Tuning a minibinder against a cellobiose-specific IIA component

The target is the cellobiose-specific IIA component from Spiroplasma, part of the bacterial phosphotransferase system for sugar uptake. The sequence used here may be a single domain of it.

Target sequence: MNEKIINVSMELIATSGNAKSLGLSAINMAKEGDFEKSKETLKEAKLELNKVHKIHAELISDEAGGEKLDISLLFIHSQDHLTSAIIILDLAEHLINLYSLNN

The binding site is mostly helical. It runs along the target from Glu3 to Asn28, with Glu48, Lys51, Leu74, His77 and His81 nearby, and mixes hydrophobic, polar and charged side chains. Facing it is an 87-residue minibinder.

Starting binder: DNNGEPVVLTPEQIAMLYKFLEKVAGASEKFRELLEEFIRKAEAGEITEIELHKMLKEMAEEMLKTPNFSVEQKRDFAIQMIRVLGV

The predicted pose of the binder on its target:
């Protein structure tokens, strides 16, 4: 159990961070007028985030099936990274659309 | 083209990365090479925020697919990622 939670935490932090970074980069591309590359980069960011959702769904399914998860501060912190990435990508899509309309 | 801001690691963060490198150097040749390159770029001030996340993800993926890493080594790497990301 402890190893599974550590593995998930590591993957959540790394993948969520990469998704967030791509989303922020996509916003900057749209700000500079490169809307095609911006939309492509945002799509890549969303694909990264989908990996995280699948991992998270599996953990929920395991707990629903009676598995006791050994929750740690590391795991709780990894959820903060996930939440940050979700919020950033939602905002990024709106900001990119706004830049596209004003150009 | 969009670089992100340069990442500046403290000497203490760099020292911790070197100590971690010693602990994991034998578990995967690929991981060791990735970590050495990361430390080298960090010392030189050559890492942007975008590159930081790419390199950390690449290291995490290598560690997760390699069976030779102990639970302690994995936990230590996750902690190093948090320290480097500053959150």
């Amino acid at each position: 159990m402890n190893e599974k939670i550590i593995n998930v935490s590591m993957e959540l932090i790394a993948t969520s961070g990469n998704a967030k970074s791509l989303g922020l980069s996509a916003i900057n591309m749209a700000k500079e007028g490169d809307f095609e590359k911006s939309k492509e980069t945002l799509k890549e960011a969303k694909l990264e985030l989908n990996k995280v959702h699948k991992i998270h769904a599996e953990l929920i399914s395991d707990e629903a099936g009676g598995e006791k998860l050994d929750i740690s501060l590391l795991f709780i912190h990894s959820q903060d990274h996930l939440t940050s990435a979700i919020i950033i990508l939602d905002l990024a899509e709106h900001l990119i659309n706004l830049y596209s309309l004003n150009n | 083209d969009n670089n992100g801001e340069p990442v500046v690691l403290t000497p203490e963060q760099i020292a911790m990365l070197y100590k971690f490198l010693e602990k994991v150097a034998g578990a995967s040749e690929k991981f060791r090479e990735l970590l050495e390159e990361f430390i080298r770029k960090a010392e030189a001030g050559e890492i942007t925020e975008i590159e930081l996340h790419k390199m950390l993800k690449e290291m995490a993926e290598e560690m997760l697919k390699t069976p030779n890493f102990s639970v302690e080594q994995k936990r230590d790497f996750a902690i190093q990622m948090i320290r480097v990301l500053g959150v």

Every structure and binding outcome here is computed, and none is measured. Each step mutates the binder and compares the result with the parent sequence, meaning the best design so far.

1. Q: What happens when Ala78 goes to Gly and Val87 to Leu? A: The pair is predicted to impair binding. In the parent sequence, Ala78 rests against the target's Leu74, and the backbone of Val87 hydrogen-bonds to the target's His77. The variant has no reliable pose. Glycine may loosen the binder's fourth helix, but the two effects cannot be separated.

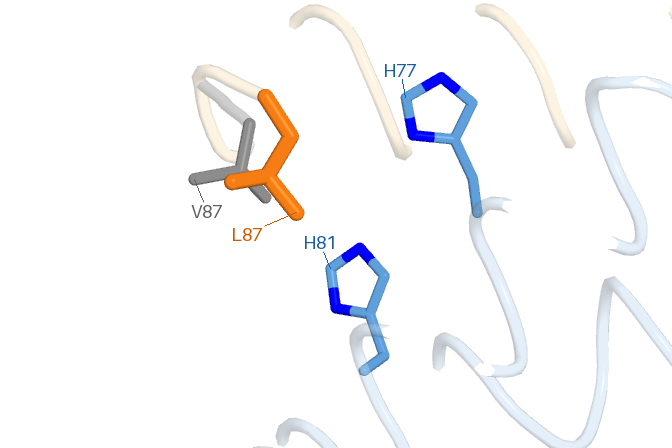
Val87 to Leu near target His77 and His81, with the old side chain gray, the new one orange and target residues blue. Only one of the repeated predictions is pictured each time, with dashes for its possible hydrogen bonds; only those that persist from model to model count as bonds in the text.

2. Q: How does the binder take Asp1 to Glu with Leu64 to Ser? A: These mutations are predicted to impair binding. Asp1 starts in a salt bridge with the target's Lys37, while Leu64 lies across the target's Asn7, Met10 and Glu11. The model cannot place the variant with confidence. Glutamate keeps the charge, so losing leucine's hydrophobic bulk is the likelier cause, though that is not isolated.

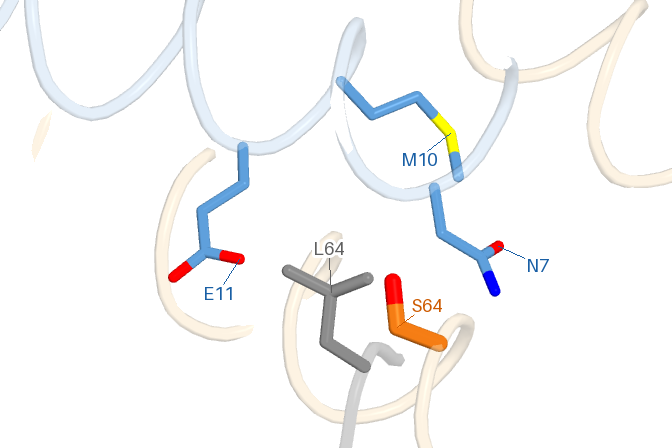
Leu64 to Ser beside target Asn7, Met10 and Glu11.

3. Q: What about Lys74 to Arg and Phe77 to Ile? A: Together they are predicted to impair binding severely. The binder's Lys74 makes a salt bridge to Glu3, a hydrogen bond to Asn7 and a contact with Met10, all on the target. Phe77 also leans on that methionine. No dependable pose remains, although charge and hydrophobicity are conserved, which suggests that shape matters at one or both positions.

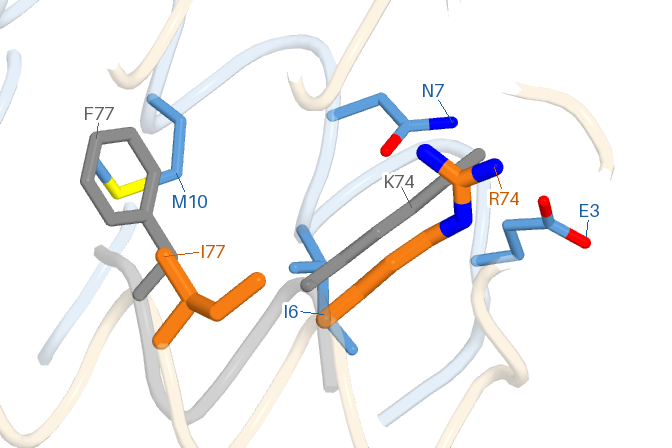
Lys74 to Arg and Phe77 to Ile, with target Glu3, Ile6, Asn7 and Met10.

4. Q: What does Val71 to Ala do? A: It is predicted to leave binding about the same. Both side chains sit against the target's Glu3, so the smaller one seems adequate in this setting. With no clear gain, the parent sequence keeps valine.

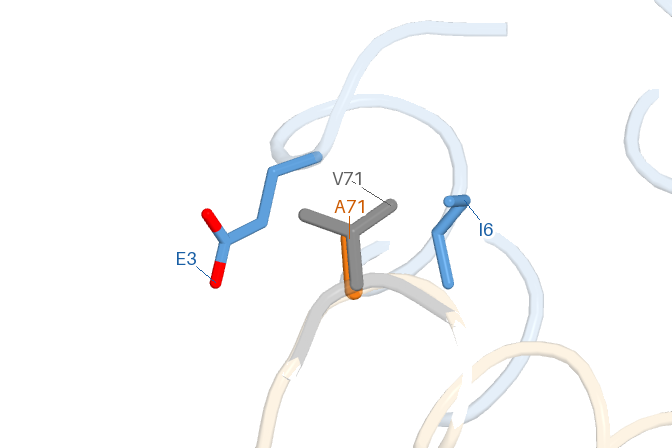
Val71 to Ala next to target Glu3 and Ile6.

5. Q: How does Lys74 to His fare? A: This single mutation is predicted to impair binding sharply. The variant cannot be positioned reliably. Histidine is shorter than lysine and mostly uncharged at neutral pH, so it probably cannot reproduce the links to the target's Glu3 and Asn7.

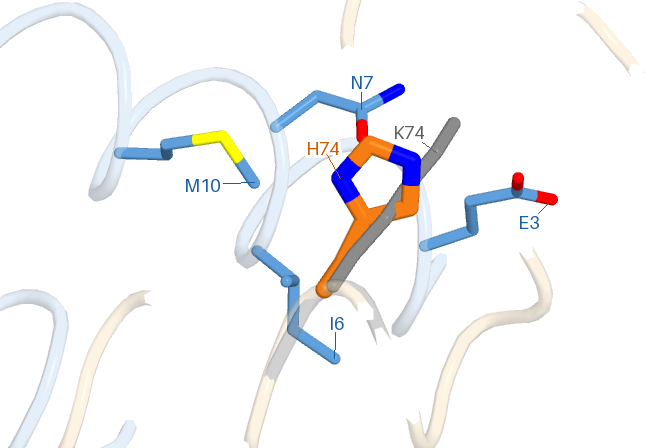
Lys74 to His, laid onto the earlier design's pose, with target Glu3, Ile6, Asn7 and Met10.

6. Q: What follows from Arg75 to Ala with Ala78 to Gly? A: Trimming both is predicted to impair binding. In the parent sequence, Arg75 covers the target's Ile6 and Ala78 meets the target's Leu74. The variant's placement is uncertain. Gly78 also appears in step 1, which makes it a suspect, but it is never tested alone.

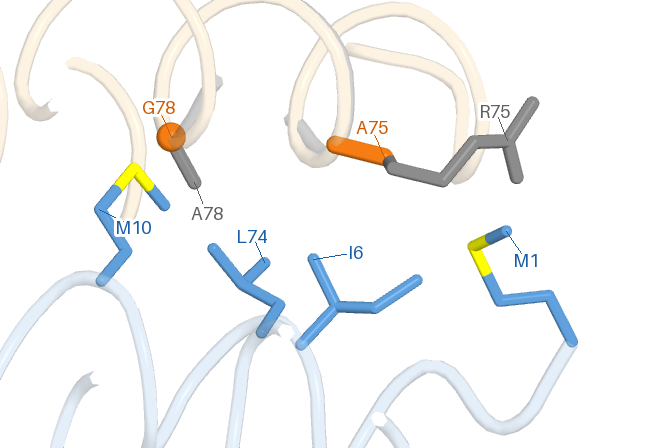
Arg75 to Ala and Ala78 to Gly, with target Met1, Ile6, Met10 and Leu74.

7. Q: What is the effect of Ala60 to Pro? A: Proline is predicted to impair binding heavily. Ala60 sits in the binder's third helix, against the target's Met10, and the variant yields no trustworthy pose. Proline lacks the backbone NH that a helix needs for hydrogen bonding, so it probably distorts this part of the binding face.

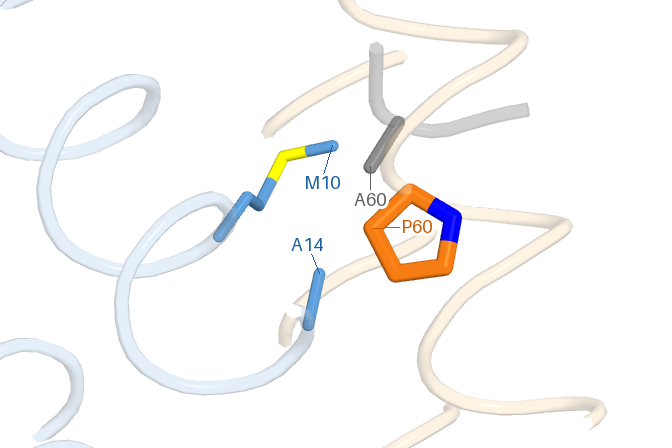
Ala60 to Pro facing target Met10 and Ala14.

8. Q: And Ala60 to Val? A: Valine is predicted to improve binding. It keeps the contact with the target's Met10 and also reaches Ala14, plausibly filling hydrophobic space while keeping the backbone NH. Its neighbors adjust: the binder's Ala78 gains the target's Met10 and Val87 gains Ile13, while Leu64 and Phe77 ease away from Met10 and Arg75 from Ile6. Val60 joins the parent sequence.

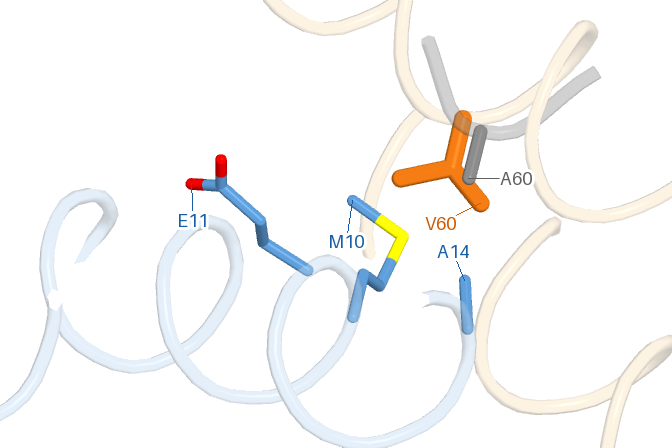
Ala60 to Val with target Met10, Glu11 and Ala14.

9. Q: Where do Glu49 to Asp and Lys74 to Met lead? A: The combination is predicted to impair binding greatly. Glu49 only grazes the target's Ser21, whereas Lys74 engages the target's Glu3, Asn7 and Met10. No convincing complex emerges. Methionine resembles lysine's stem but lacks the charged tip, a likely explanation, although Asp49 may contribute.

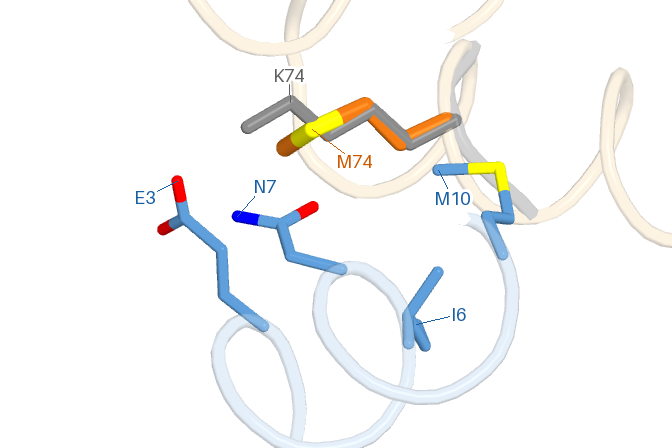
Lys74 to Met among target Glu3, Ile6, Asn7 and Met10.

10. Q: What comes of Lys74 to Gln with Ile82 to Tyr? A: This pairing is predicted to impair binding by a wide margin. The parent sequence has Lys74 paired with the target's Glu3, and Ile82 against the target's His77. The variant's pose is unresolved. Glutamine can hydrogen-bond but cannot form a salt bridge, and tyrosine may be too bulky, so either could be responsible.

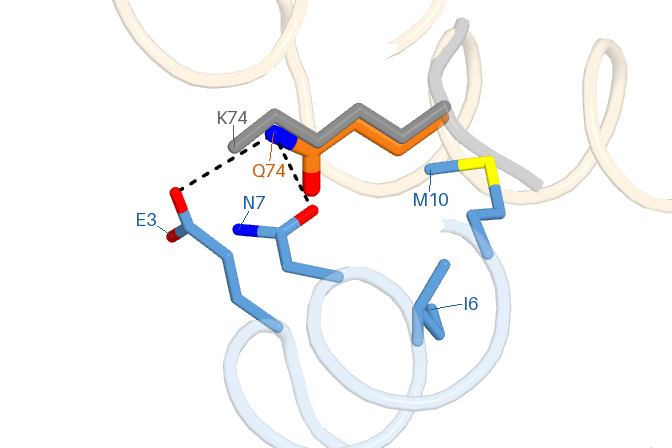
Lys74 to Gln with target Glu3, Ile6, Asn7 and Met10.

11. Q: What does Ile50 to Ala bring? A: The mutation is predicted to improve binding. Isoleucine brushes the target's Ser21 and Ser25, and alanine only Ser21. Meanwhile the binder's Asn3 gains hydrogen bonds to Ser25 and the backbone of Ser21, and settles against the target's Leu24. The smaller side chain may make room for the binder's N-terminal loop. Ala50 is carried forward.

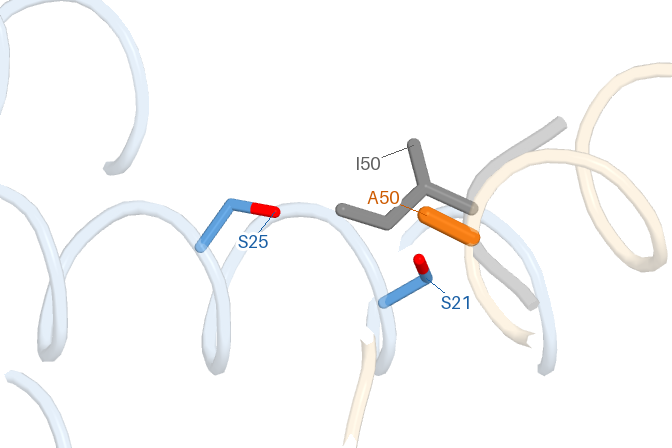
Ile50 to Ala near target Ser21 and Ser25.

12. Q: How does Val71 to Ala behave in the current parent sequence? A: Here it is predicted to impair binding. Either residue still touches the target's Glu3, so the contacts do not explain the difference from step 4. A mutation that looks neutral in one sequence may not stay so in another.

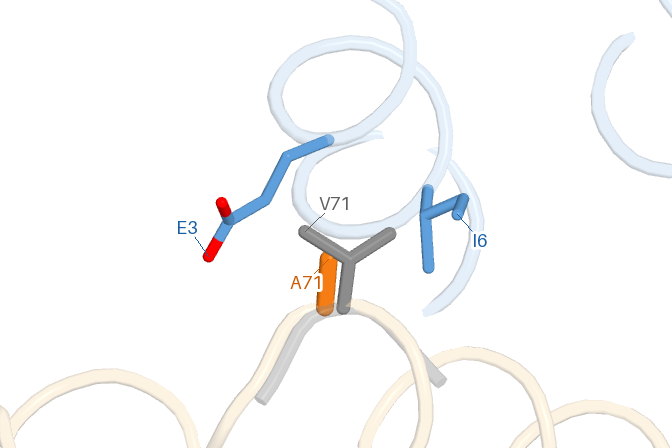
Val71 to Ala alongside target Glu3 and Ile6.

13. Q: What happens with Phe77 to Met? A: On its own, this is predicted to impair binding substantially. The binder's Phe77 now only skims the target's Met10, yet the variant has no reliable pose. So light a contact hardly explains the loss. The ring may instead support the binder's own fold, which would also fit the isoleucine variant in step 3.

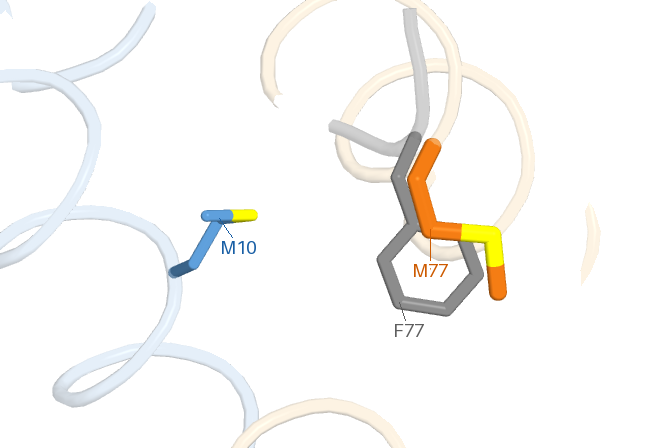
Phe77 to Met, laid onto the earlier design's pose, near target Met10.

14. Q: What about Asn3 to Pro with Gly4 to Asp? A: The two are predicted to improve binding. Asn3's hydrogen bonds to the target's Ser21 and Ser25 give way to proline resting on Leu24 and Ser25. Gly4 has no steady contact, while Asp4 just reaches the target's Asn28. The binder's Lys57 also picks up the target's Ala14. A stiffer loop could be the reason, though neither mutation can claim the credit. Both enter the parent sequence.

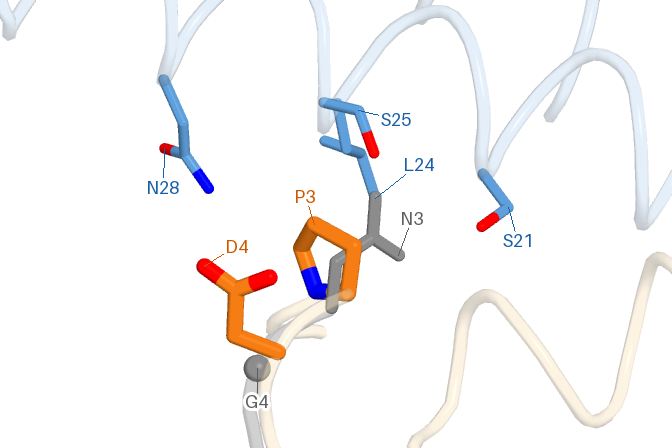
Asn3 to Pro and Gly4 to Asp, with target Ser21, Leu24, Ser25 and Asn28.

15. Q: How do Asp1 to Ser and Leu85 to Phe turn out? A: Jointly they are predicted to improve binding. Position 1 grazes the target's Leu24 before and after, and position 85 makes no lasting target contact either way. The binder's Ala78 and Ile82 even lose touch with the target's Leu74 and His77, respectively. The contacts leave the gain unexplained, and both mutations are kept.

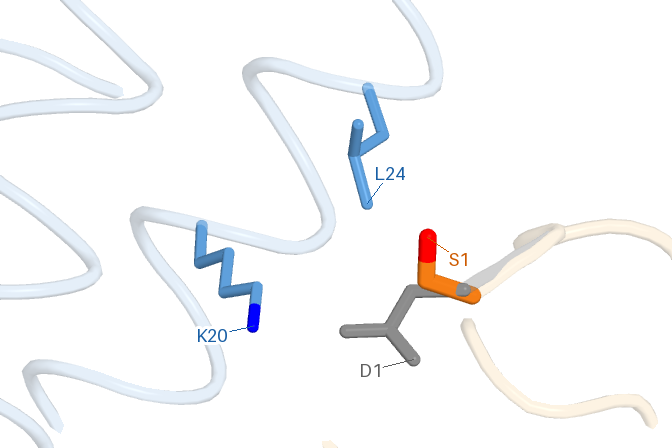
Asp1 to Ser near target Lys20 and Leu24.

16. Q: What do Ala50 to Thr and Leu56 to Val do? A: They are predicted to impair binding markedly. Ala50 lightly touches the target's Ser21 and Ser25. Threonine forms a hydrogen bond to Ser25, but the binder's Pro3 loses its contact there. Position 56 stays at the edge of the target's Ala14. Threonine may crowd the loop, as isoleucine seemed to, and both new residues are beta-branched, which helices tend to disfavor.

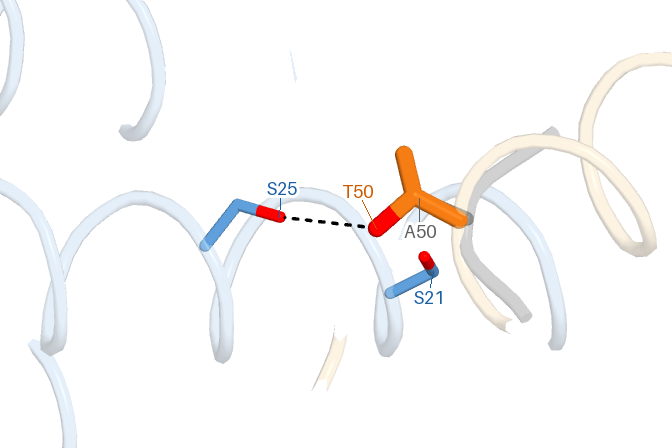
Ala50 to Thr beside target Ser21 and Ser25.

17. Q: What is the result of Lys57 to Ser with Arg75 to Lys? A: This double mutation is predicted to impair binding strongly. Lys57 lies along the target's Ala14, Asn18 and Glu48, forming a salt bridge with Glu48 despite the like charge of the target's Lys51 nearby. Serine retains only Asn18. Position 75 keeps the target's Ile6, and Ala78 regains the target's Leu74. Losing the long, charged side chain at 57 is the likelier cause, though it is not tested separately.

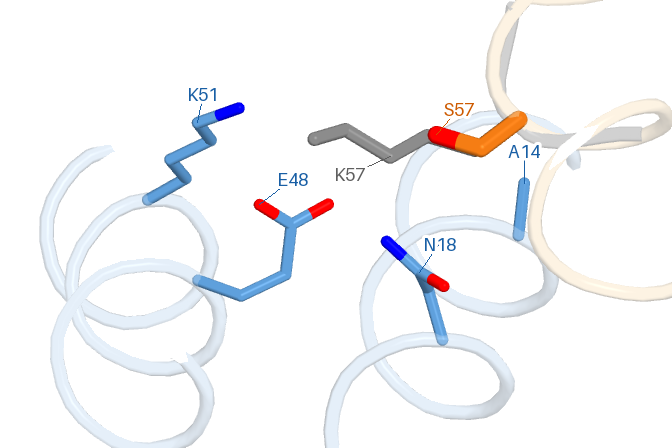
Lys57 to Ser with target Ala14, Asn18, Glu48 and Lys51.

18. Q: How does Leu56 to Met fare? A: Methionine is predicted to impair binding. It presses on the target's Ala14, which leucine only brushes, and the binder's Ala78 and Ile82 recover the target's Leu74 and His77. These added contacts do not account for the decline. Leucine may simply suit the binder's own packing better.

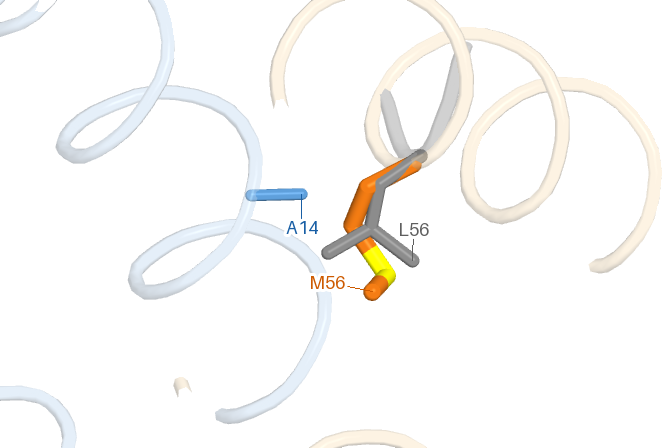
Leu56 to Met next to target Ala14.

The best design overall comes from step 15. It carries Ser1, Pro3, Asp4, Ala50, Val60 and Phe85, has a confidently modelled interface, and is predicted to bind far better than the starting binder.

Final binder: SNPDEPVVLTPEQIAMLYKFLEKVAGASEKFRELLEEFIRKAEAGEITEAELHKMLKEMVEEMLKTPNFSVEQKRDFAIQMIRVFGV

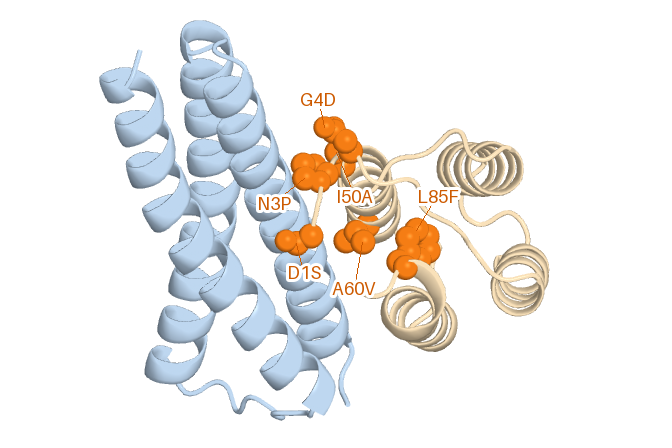
The whole final complex, with the target pale blue, the binder pale orange and side chains that differ from the start as orange spheres.

So what does this target want? The predictions favor a hydrophobic center around its Met10, Ile13 and Ala14, covered by the binder's Val60, Met63, Ala78, Met81 and Val87, with valine preferred to alanine at 60. The binder's Leu64, Val71 and Arg75 extend the cover toward the target's N-terminus, and His53 rests on the target's Gly17 and Ser21.

On either side, the predictions favor long, positive side chains: the binder's Lys74 for the target's Glu3 and Asn7, and Lys57 for Glu48. Every variant replacing either fares far worse, though only His74 is tested alone. Near the target's Ser21, Leu24 and Ser25, they favor a small alanine at binder position 50 and a loop carrying Pro3 with Asp4.

They argue against proline at binder position 60, probably glycine at 78, and replacing Phe77 or Leu56, however lightly those two touch the target. An extra contact or hydrogen bond is not, by itself, a sign of better predicted binding.